Student: The target is a bacterial protein of the endonuclease/exonuclease/phosphatase family, possibly just one domain, and the binder is a nanobody.

Target sequence: MVKLIAWNIARRAEAWRYLLDTDADVALLQEAAAPPADVARRLDIDPAPWQTAGAGVNRTWRAATVRLSSRVEVQWVESKPVADASPGELAVSRPGTLSAAIVTPPNGRPFVVASMYAPWERPHATTESR

Starting nanobody: QVQLVESGGGSVQPGESLRLSCQASGRLLENFSIAWYRQAPGKQRELVARIAPRGNTYYGDSAWGRFTISRDNTRNTVYLQMTSLNVEDTAVYYCNGRYQQIILSDRNRNYWGRGTQVTVSS

Here is the predicted structure of the unmutated complex.
């Protein structure tokens, strides 16, 4: 059985240290800022840049999938902005809002996990903001 | 082009040790998860051990407690140290490599070496 944690860590660095001590296999994080360097050396994390594209600003946090245990193999699926994606690539409208990976348990079929963060559109960001 | 070359196989007696090596072309181990599989005649291929690019390891049931996998990124090589060998360990041992980050359109996500024979007999 593969154990998952889903957690909006709100950029807190201490959440990363909790993840080092859990018995879960994969974490699906939202609002993750880059981990402390010592944590980054101990966990396998989606290698995408630590940013989310936004209207007028880039955020320094993103959705991230993290391998927490050695029981599973994880392969992260690279995503591209829709404007840059080729056929057969995973396209996203806003880089940083999706982290997808293929998880392979030791004695089971591989399956896909995804962490997704859908940022609110403020009224000034849409024509229908009322 | 990824190439994986196994070495270190041979014939030994029960109770002895062997160290297998898997050398990858270029500097690919930095992003490569490396696994050892084995296949005995008439049997299915089975996972022996796996090591992630950052050093995390996993062992299959047949290897747990007796074998150790390690990596040396400066030599672009992964080792399998096998101890307390018995006749049931006789097999061809294969090195397998996988990138941790993939693009959905890539065909080459999984690479195999040609294998090295390990024979344990009295």
């Amino acid at each position: 059985m593969v154990k998952l944690i889903a957690w909006n860590i709100a950029r807190r660095a201490e959440a990363w240290r909790y993840l080092l001590d859990t018995d879960a296999d994969v974490a699906l994080l939202q609002e993750a800022a880059a981990p402390p360097a010592d944590v980054a050396r101990r966990l396998d994390i989606d290698p995408a840049p630590w940013q989310t594209a936004g209207a007028g600003v880039n955020r320094t946090w993103r959705a991230a999938t993290v391998r927490l245990s050695s029981r599973v193999e994880v392969q992260w699926v690279e995503s591209k902005p829709v404007a840059d994606a080729s056929p057969g690539e995973l396209a996203v409208s806003r880089p940083g809002t999706l982290s997808a990976a293929i998880v392979t348990p030791p004695n089971g079929r591989p399956f896909v996990v995804a962490s997704m963060y859908a940022p609110w559109e403020r009224p000034h960001a849409t024509t229908e903001s009322r | 082009q990824v190439q994986l070359v196994e070495s270190g196989g041979g014939s030994v007696q029960p109770g002895e040790s062997l160290r297998l090596s898997c050398q990858a072309s270029g500097r690919l181990l930095e992003n490569f998860s490396i696994a050892w599989y084995r296949q005995a005649p008439g049997k299915q291929r089975e996972l022996v051990a796996r090591i992630a690019p950052r050093g995390n390891t996993y062992y299959g049931d047949s290897a747990w407690g007796r074998f150790t996998i390690s990596r040396d990124n400066t030599r672009n090589t992964v080792y399998l140290q096998m101890t307390s060998l018995n006749v049931e360990d006789t097999a061809v041992y294969y090195c397998n490599g996988r990138y941790q980050q993939i693009i959905l359109s890539d065909r080459n996500r999984n690479y195999w070496g040609r294998g090295t024979q390990v024979t344990v007999s009295s």

Which site are we considering?

Tutor: It spans the target's Arg41 to Pro47, Arg67 to Glu78 and Gly88 to Leu90, plus Ile102 and Thr104. All structures and binding changes here are predictions, not measurements. Numbering runs sequentially along each chain, without an antibody scheme.

Student: With the starting nanobody as the reference, what does R50P/I103F/L104E do?

Tutor: These CDR2 and CDR3 residues have no known contacts, because the reference has no reliable placement on the target. Predicted affinity falls, and the variant's placement is also uncertain.

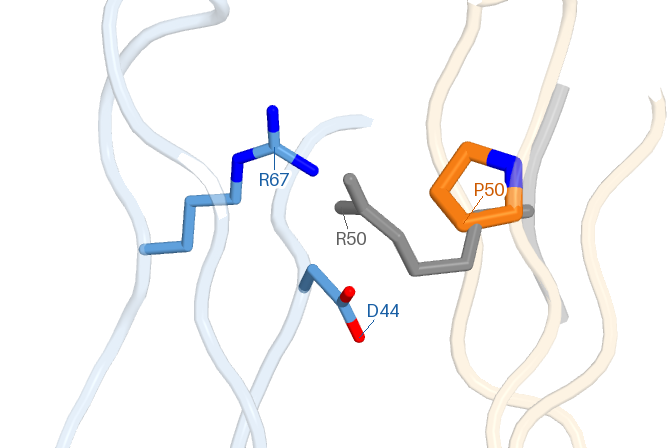
R50P near target Asp44 and Arg67, with the old side chain gray, the new one orange and target residues blue. Dashes in these pictures mark polar contacts in a single prediction; the text counts only contacts that most of the models share.

Student: What about I102L/S105L, in CDR3?

Tutor: Neither original residue has an assignable partner. The pair is expected to reduce affinity, with no dependable pose to explain why.

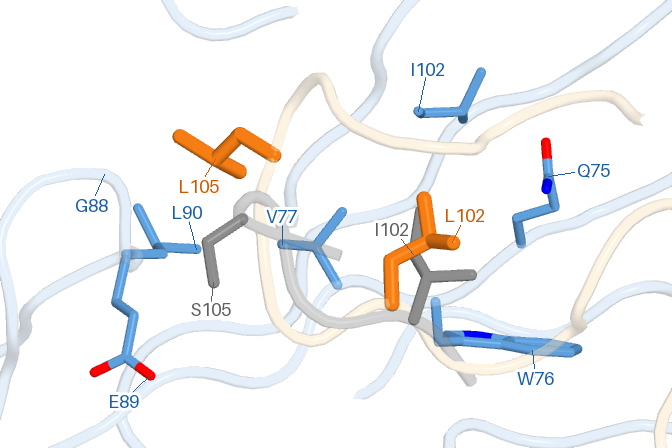
I102L/S105L with target Gln75 to Val77, Gly88 to Leu90 and Ile102.

Student: And R50K/Q100T?

Tutor: The old contacts are again unknown. By the model, this variant is less likely to bind, although lysine keeps the positive charge.

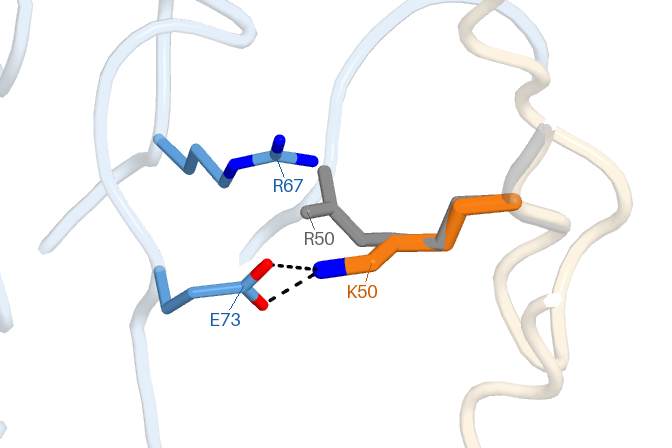
R50K with target Arg67 and Glu73.

Student: How does Q101F/S105T fare?

Tutor: It replaces two polar CDR3 residues whose partners are unknown. Predicted affinity falls, and no clear pose emerges.

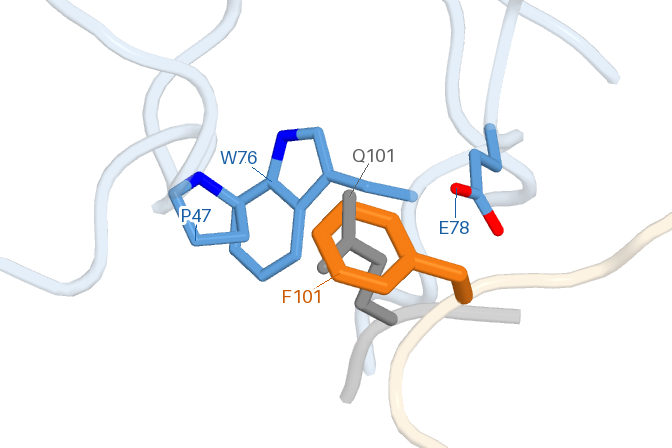
Q101F with target Pro47, Trp76 and Glu78.

Student: What of Y58F/S105Y?

Tutor: That removes a CDR2 hydroxyl and adds a CDR3 ring, at positions with no established contacts. It is expected to reduce affinity, for reasons the structure cannot settle.

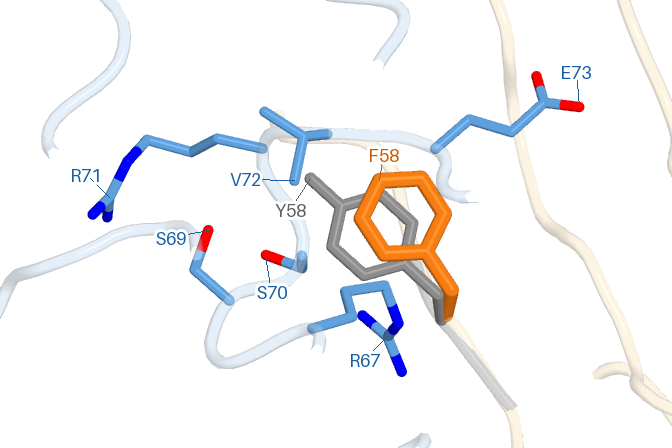
Y58F with target Arg67 and Ser69 to Glu73.

Student: And R54H/R98I?

Tutor: Two arginines go, from CDR2 and CDR3, neither with a known partner. The model makes binding less likely and still cannot place the nanobody.

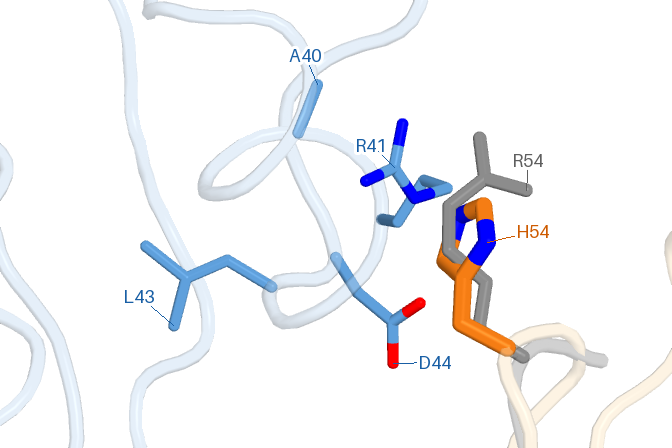
R54H with target Ala40, Arg41, Leu43 and Asp44.

Student: What happens with L104N/S105P?

Tutor: These CDR3 neighbours have no defined contacts. Predicted affinity drops. Proline restricts a loop's shape, but without a trustworthy pose we cannot blame that.

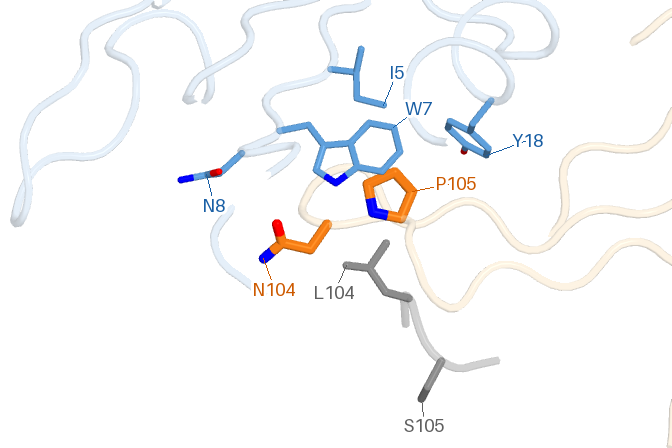
L104N/S105P with target Ile5, Trp7, Asn8 and Tyr18.

Student: How about N56K/R109Q?

Tutor: CDR2 gains a positive charge and CDR3 loses one, where the original contacts are unknown. The edits are expected to reduce affinity, and the pose remains unresolved.

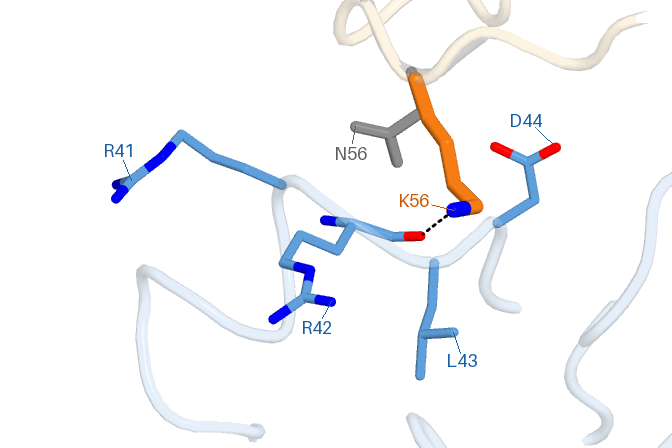
N56K with target Arg41 to Asp44.

Student: And A52S/Y58N/I102S?

Tutor: Three residues without known partners become small and polar. Binding is less likely, by the model, again without a structural explanation. The starting nanobody remains the reference.

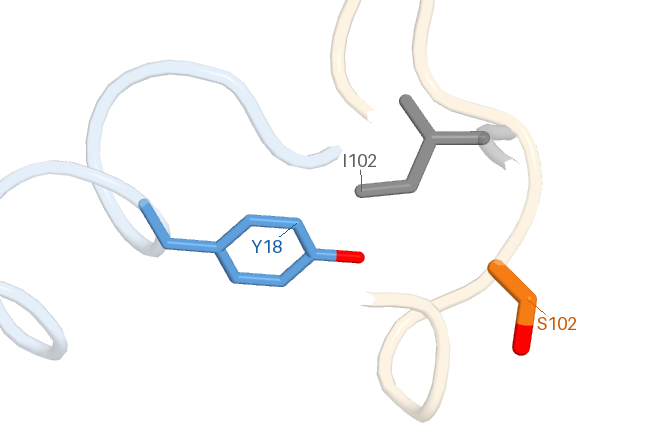
I102S with target Tyr18.

Student: What does A52T/Q101R do?

Tutor: Neither Ala52 in CDR2 nor Gln101 in CDR3 has an assigned contact. Predicted affinity rises, and this variant becomes the reference. It also has a credible pose: Arg101 rests against target Pro47 and forms a salt bridge with target Glu78, while Thr52 grazes target Asp44 and Arg67. That charge pair plausibly anchors CDR3, though the two edits cannot be separated.

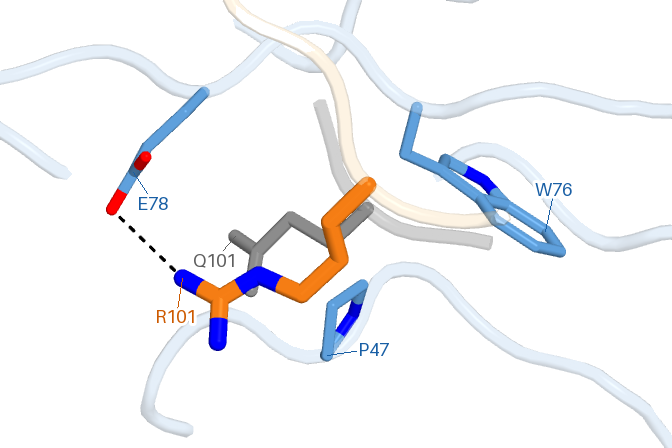
Q101R with target Pro47, Trp76 and Glu78.

Student: From there, what about I103P/R109E?

Tutor: In CDR3, Ile103 lies against target Glu89, while Arg109 has no consistent partner. Predicted affinity falls sharply, and the pose becomes unreliable, so the reference stays. Proline may distort the loop as well as removing isoleucine's packing, but the charge reversal could also contribute.

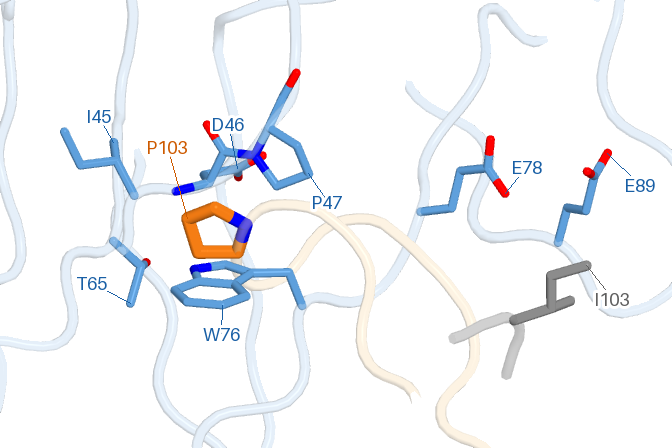
I103P with target residues including Pro47, Trp76, Glu78 and Glu89.

Student: And R54M/Y99S?

Tutor: Arg54 hydrogen-bonds to the backbone of target Arg41 and forms a salt bridge with target Asp44. Tyr99 bonds through its own backbone to target Gln75. Predicted affinity is essentially unchanged, and neither edit is kept. Met54 packs against the same two target residues, and Ser99 retains the backbone bond. Thr52 and Arg109 also gain packing, against target Arg67 and Ile102 respectively, perhaps offsetting the lost salt bridge.

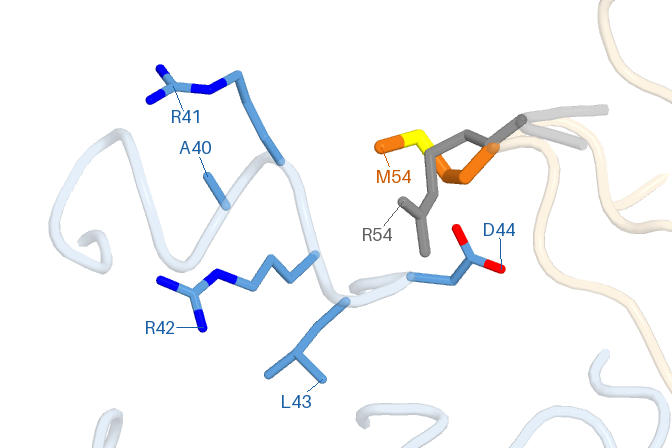
R54M with target Ala40 to Asp44.

Student: What about N56R/Y99P/R109E?

Tutor: Asn56 only brushes target Asp44 and Arg67, Tyr99 has its backbone bond, and Arg109 lacks a regular partner. The combination is expected to enhance affinity and becomes the reference. Arg56 forms a salt bridge with target Asp44 and hydrogen-bonds to the backbones of target Arg42 and Leu68, despite the nearby positive charge of target Arg67. Pro99 keeps the bond to target Gln75, which Glu109 lightly touches.

Arginine's reach and multiple hydrogen-bond donors offer a likely explanation, though no edit is isolated. Since R109E is tolerated here, I103P looks the likelier cause of the earlier sharp fall.

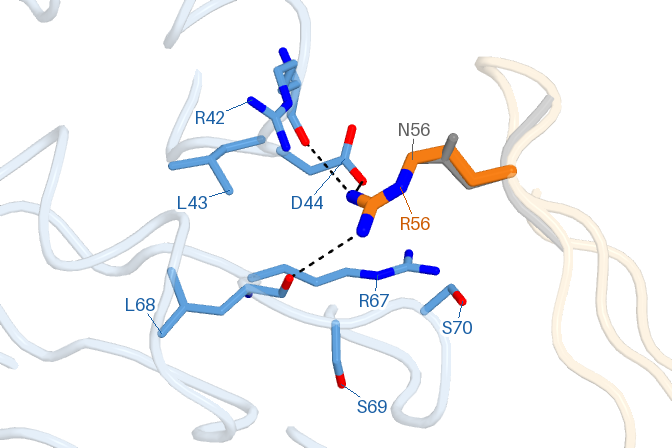
N56R with target Arg42 to Asp44 and Arg67 to Ser70.

Student: How does R56S/Y58F compare?

Tutor: Arg56 holds the network just described, and Tyr58 sits against target Ser70, Arg71 and Pro106. Binding becomes less likely, by the model, so both edits are dropped. Ser56 merely skims target Arg41 and Leu43, Phe58 packs on target Arg67 and Ser70, and neighbouring binder residues lose contacts too. Serine is probably too short to maintain the network, besides lacking the charge.

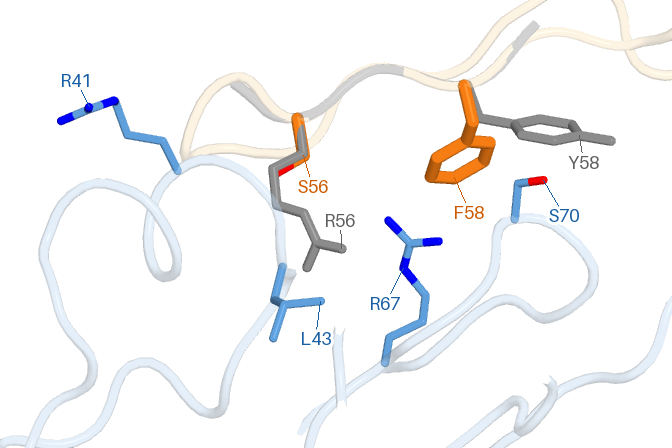
R56S/Y58F with target Arg41, Leu43, Arg67 and Ser70.

Student: And R50M/R56K/R107L?

Tutor: Arg50 forms a salt bridge with target Glu73 and bonds to the backbones of target Ser70 and Arg71. Arg56 pairs with target Asp44, and Arg107 leans on target Ile102. Predicted affinity falls, leaving the reference in place. Leu107 preserves its packing, but Met50 makes only faint contact with target Arg67 and Glu73. Lys56 still bonds to the backbone of target Arg42, yet misses the aspartate. Losing two salt bridges probably outweighs the contacts gained elsewhere, and positive charge alone seems insufficient at binder position 56.

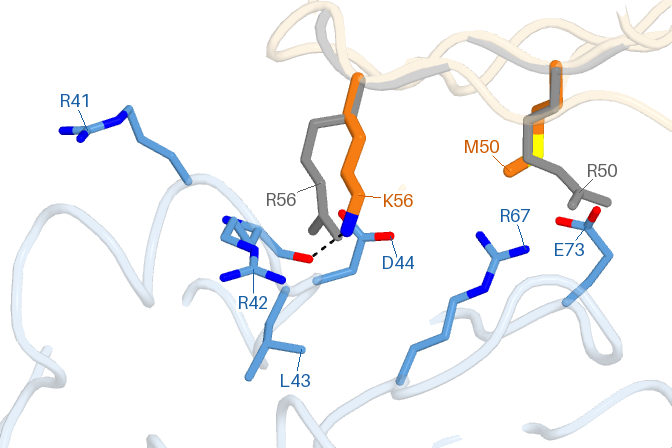
R50M/R56K with target Arg41 to Asp44, Arg67 and Glu73.

Student: What does Q100A/R107M do?

Tutor: Gln100 packs against target Trp76, and their backbones share a hydrogen bond. Arg107 contacts target Ile102. Predicted affinity holds about level, and the reference stays. Ala100 and Met107 preserve all those contacts, while packing on target Glu89 passes from binder Ile103 to Leu104. This suggests that position 100 works largely through its backbone and that position 107 needs no charge.

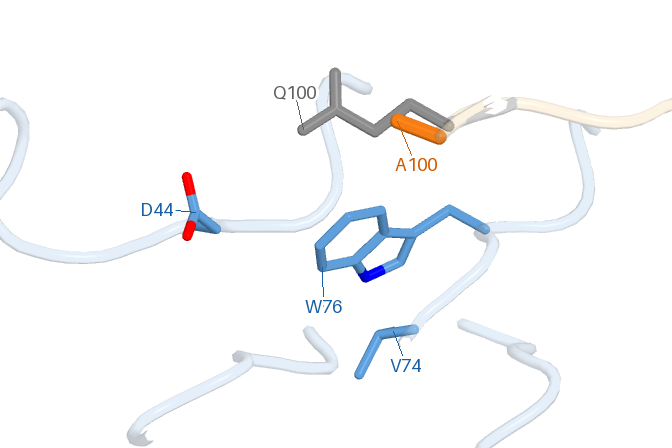
Q100A with target Asp44, Val74 and Trp76.

Student: What about S33T/Y58E?

Tutor: Ser33, in CDR1, hydrogen-bonds to target Glu73, and Tyr58 lies against target Ser70, Arg71 and Pro106. Predicted affinity rises greatly, making this the reference. The pose shifts: Glu58 forms a salt bridge with target Arg67, though it also approaches the negative target Asp44, and Thr33 only grazes target Glu73. Binder Arg50 gives up its bonds to the target backbone and gains a salt bridge with target Asp44, moving close to target Arg67.

Glu58 may complete a network of alternating charges, easing repulsion between the binder's arginines and the target's. Still, S33T could have helped to shift the pose.

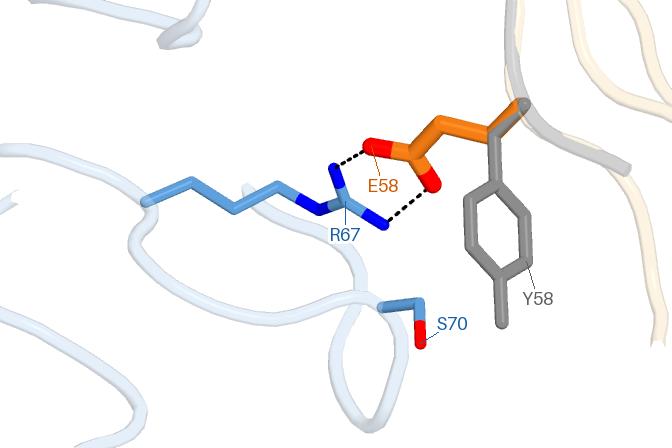
Y58E with target Arg67 and Ser70.

Student: And R56F/I103T?

Tutor: Arg56 now packs along target Arg41 to Leu43, bonds to the backbone of target Arg42 and pairs with target Asp44. Ile103 rests on target Glu89. The edits are expected to reduce affinity and are not kept. Phe56 packs on target Arg41, Arg42 and Asp44 but makes neither polar interaction. Thr103 has only slight contact with target Gly88 and Glu89, and binder Ser105 loses its packing on that glycine. Either edit could be responsible.

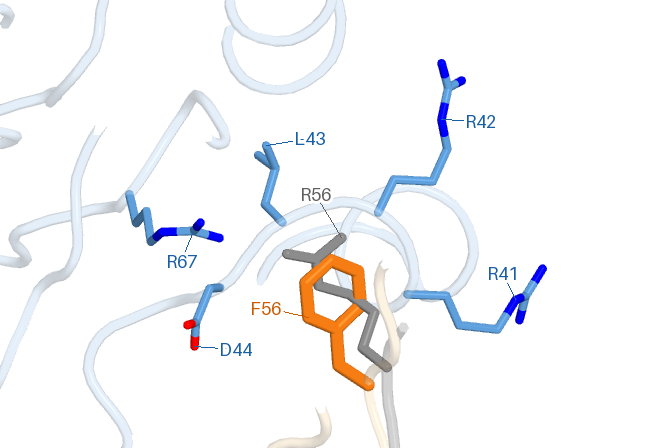
R56F with target Arg41 to Asp44 and Arg67.

Student: Which design comes out best overall?

Tutor: The one carrying S33T/A52T/N56R/Y58E/Y99P/Q101R/R109E. Its predicted affinity is far above that of the start, with moderate confidence in the modelled interface.

Final nanobody: QVQLVESGGGSVQPGESLRLSCQASGRLLENFTIAWYRQAPGKQRELVARITPRGRTEYGDSAWGRFTISRDNTRNTVYLQMTSLNVEDTAVYYCNGRPQRIILSDRNENYWGRGTQVTVSS

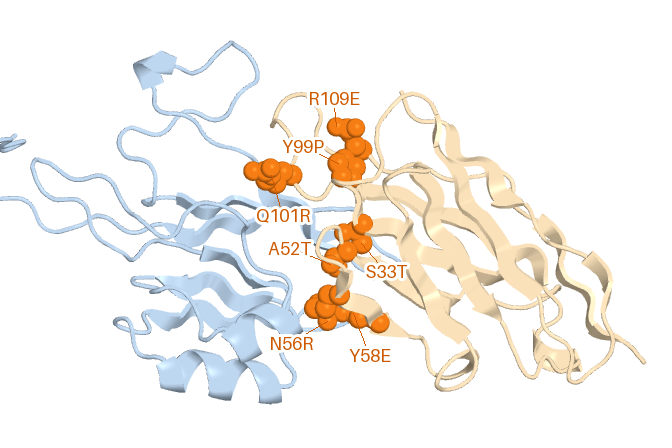
The final complex, with the target pale blue, the binder pale orange and side chains that differ from the start as orange spheres.

Student: So what does this target want from a binder?

Tutor: The predictions favor complementary charges in CDR2: arginine at 50 for target Asp44 and Glu73, arginine at 56 for target Asp44 and the Arg42 backbone, and glutamate at 58 for target Arg67.

In CDR3, they favor a backbone that runs along the target's strand. Binder positions 99 and 109 hydrogen-bond to target Gln75, while 100 and 102 pair with the backbone at target Trp76 and Glu78, and 105 with target Gly88. Arginine at 101 suits target Glu78. Hydrophobic side chains supply packing, with binder Ile102 on target Gln75 and Val77, Ile103 on target Glu89, and Leu104 on target Val77 and Leu90. Binder positions 54, 99, 100 and 107 appear more tolerant.

The predictions argue against replacing the arginines at 50 and 56, even with lysine, and against threonine or especially proline at 103. Every variant combined several edits, so each of these preferences remains an inference.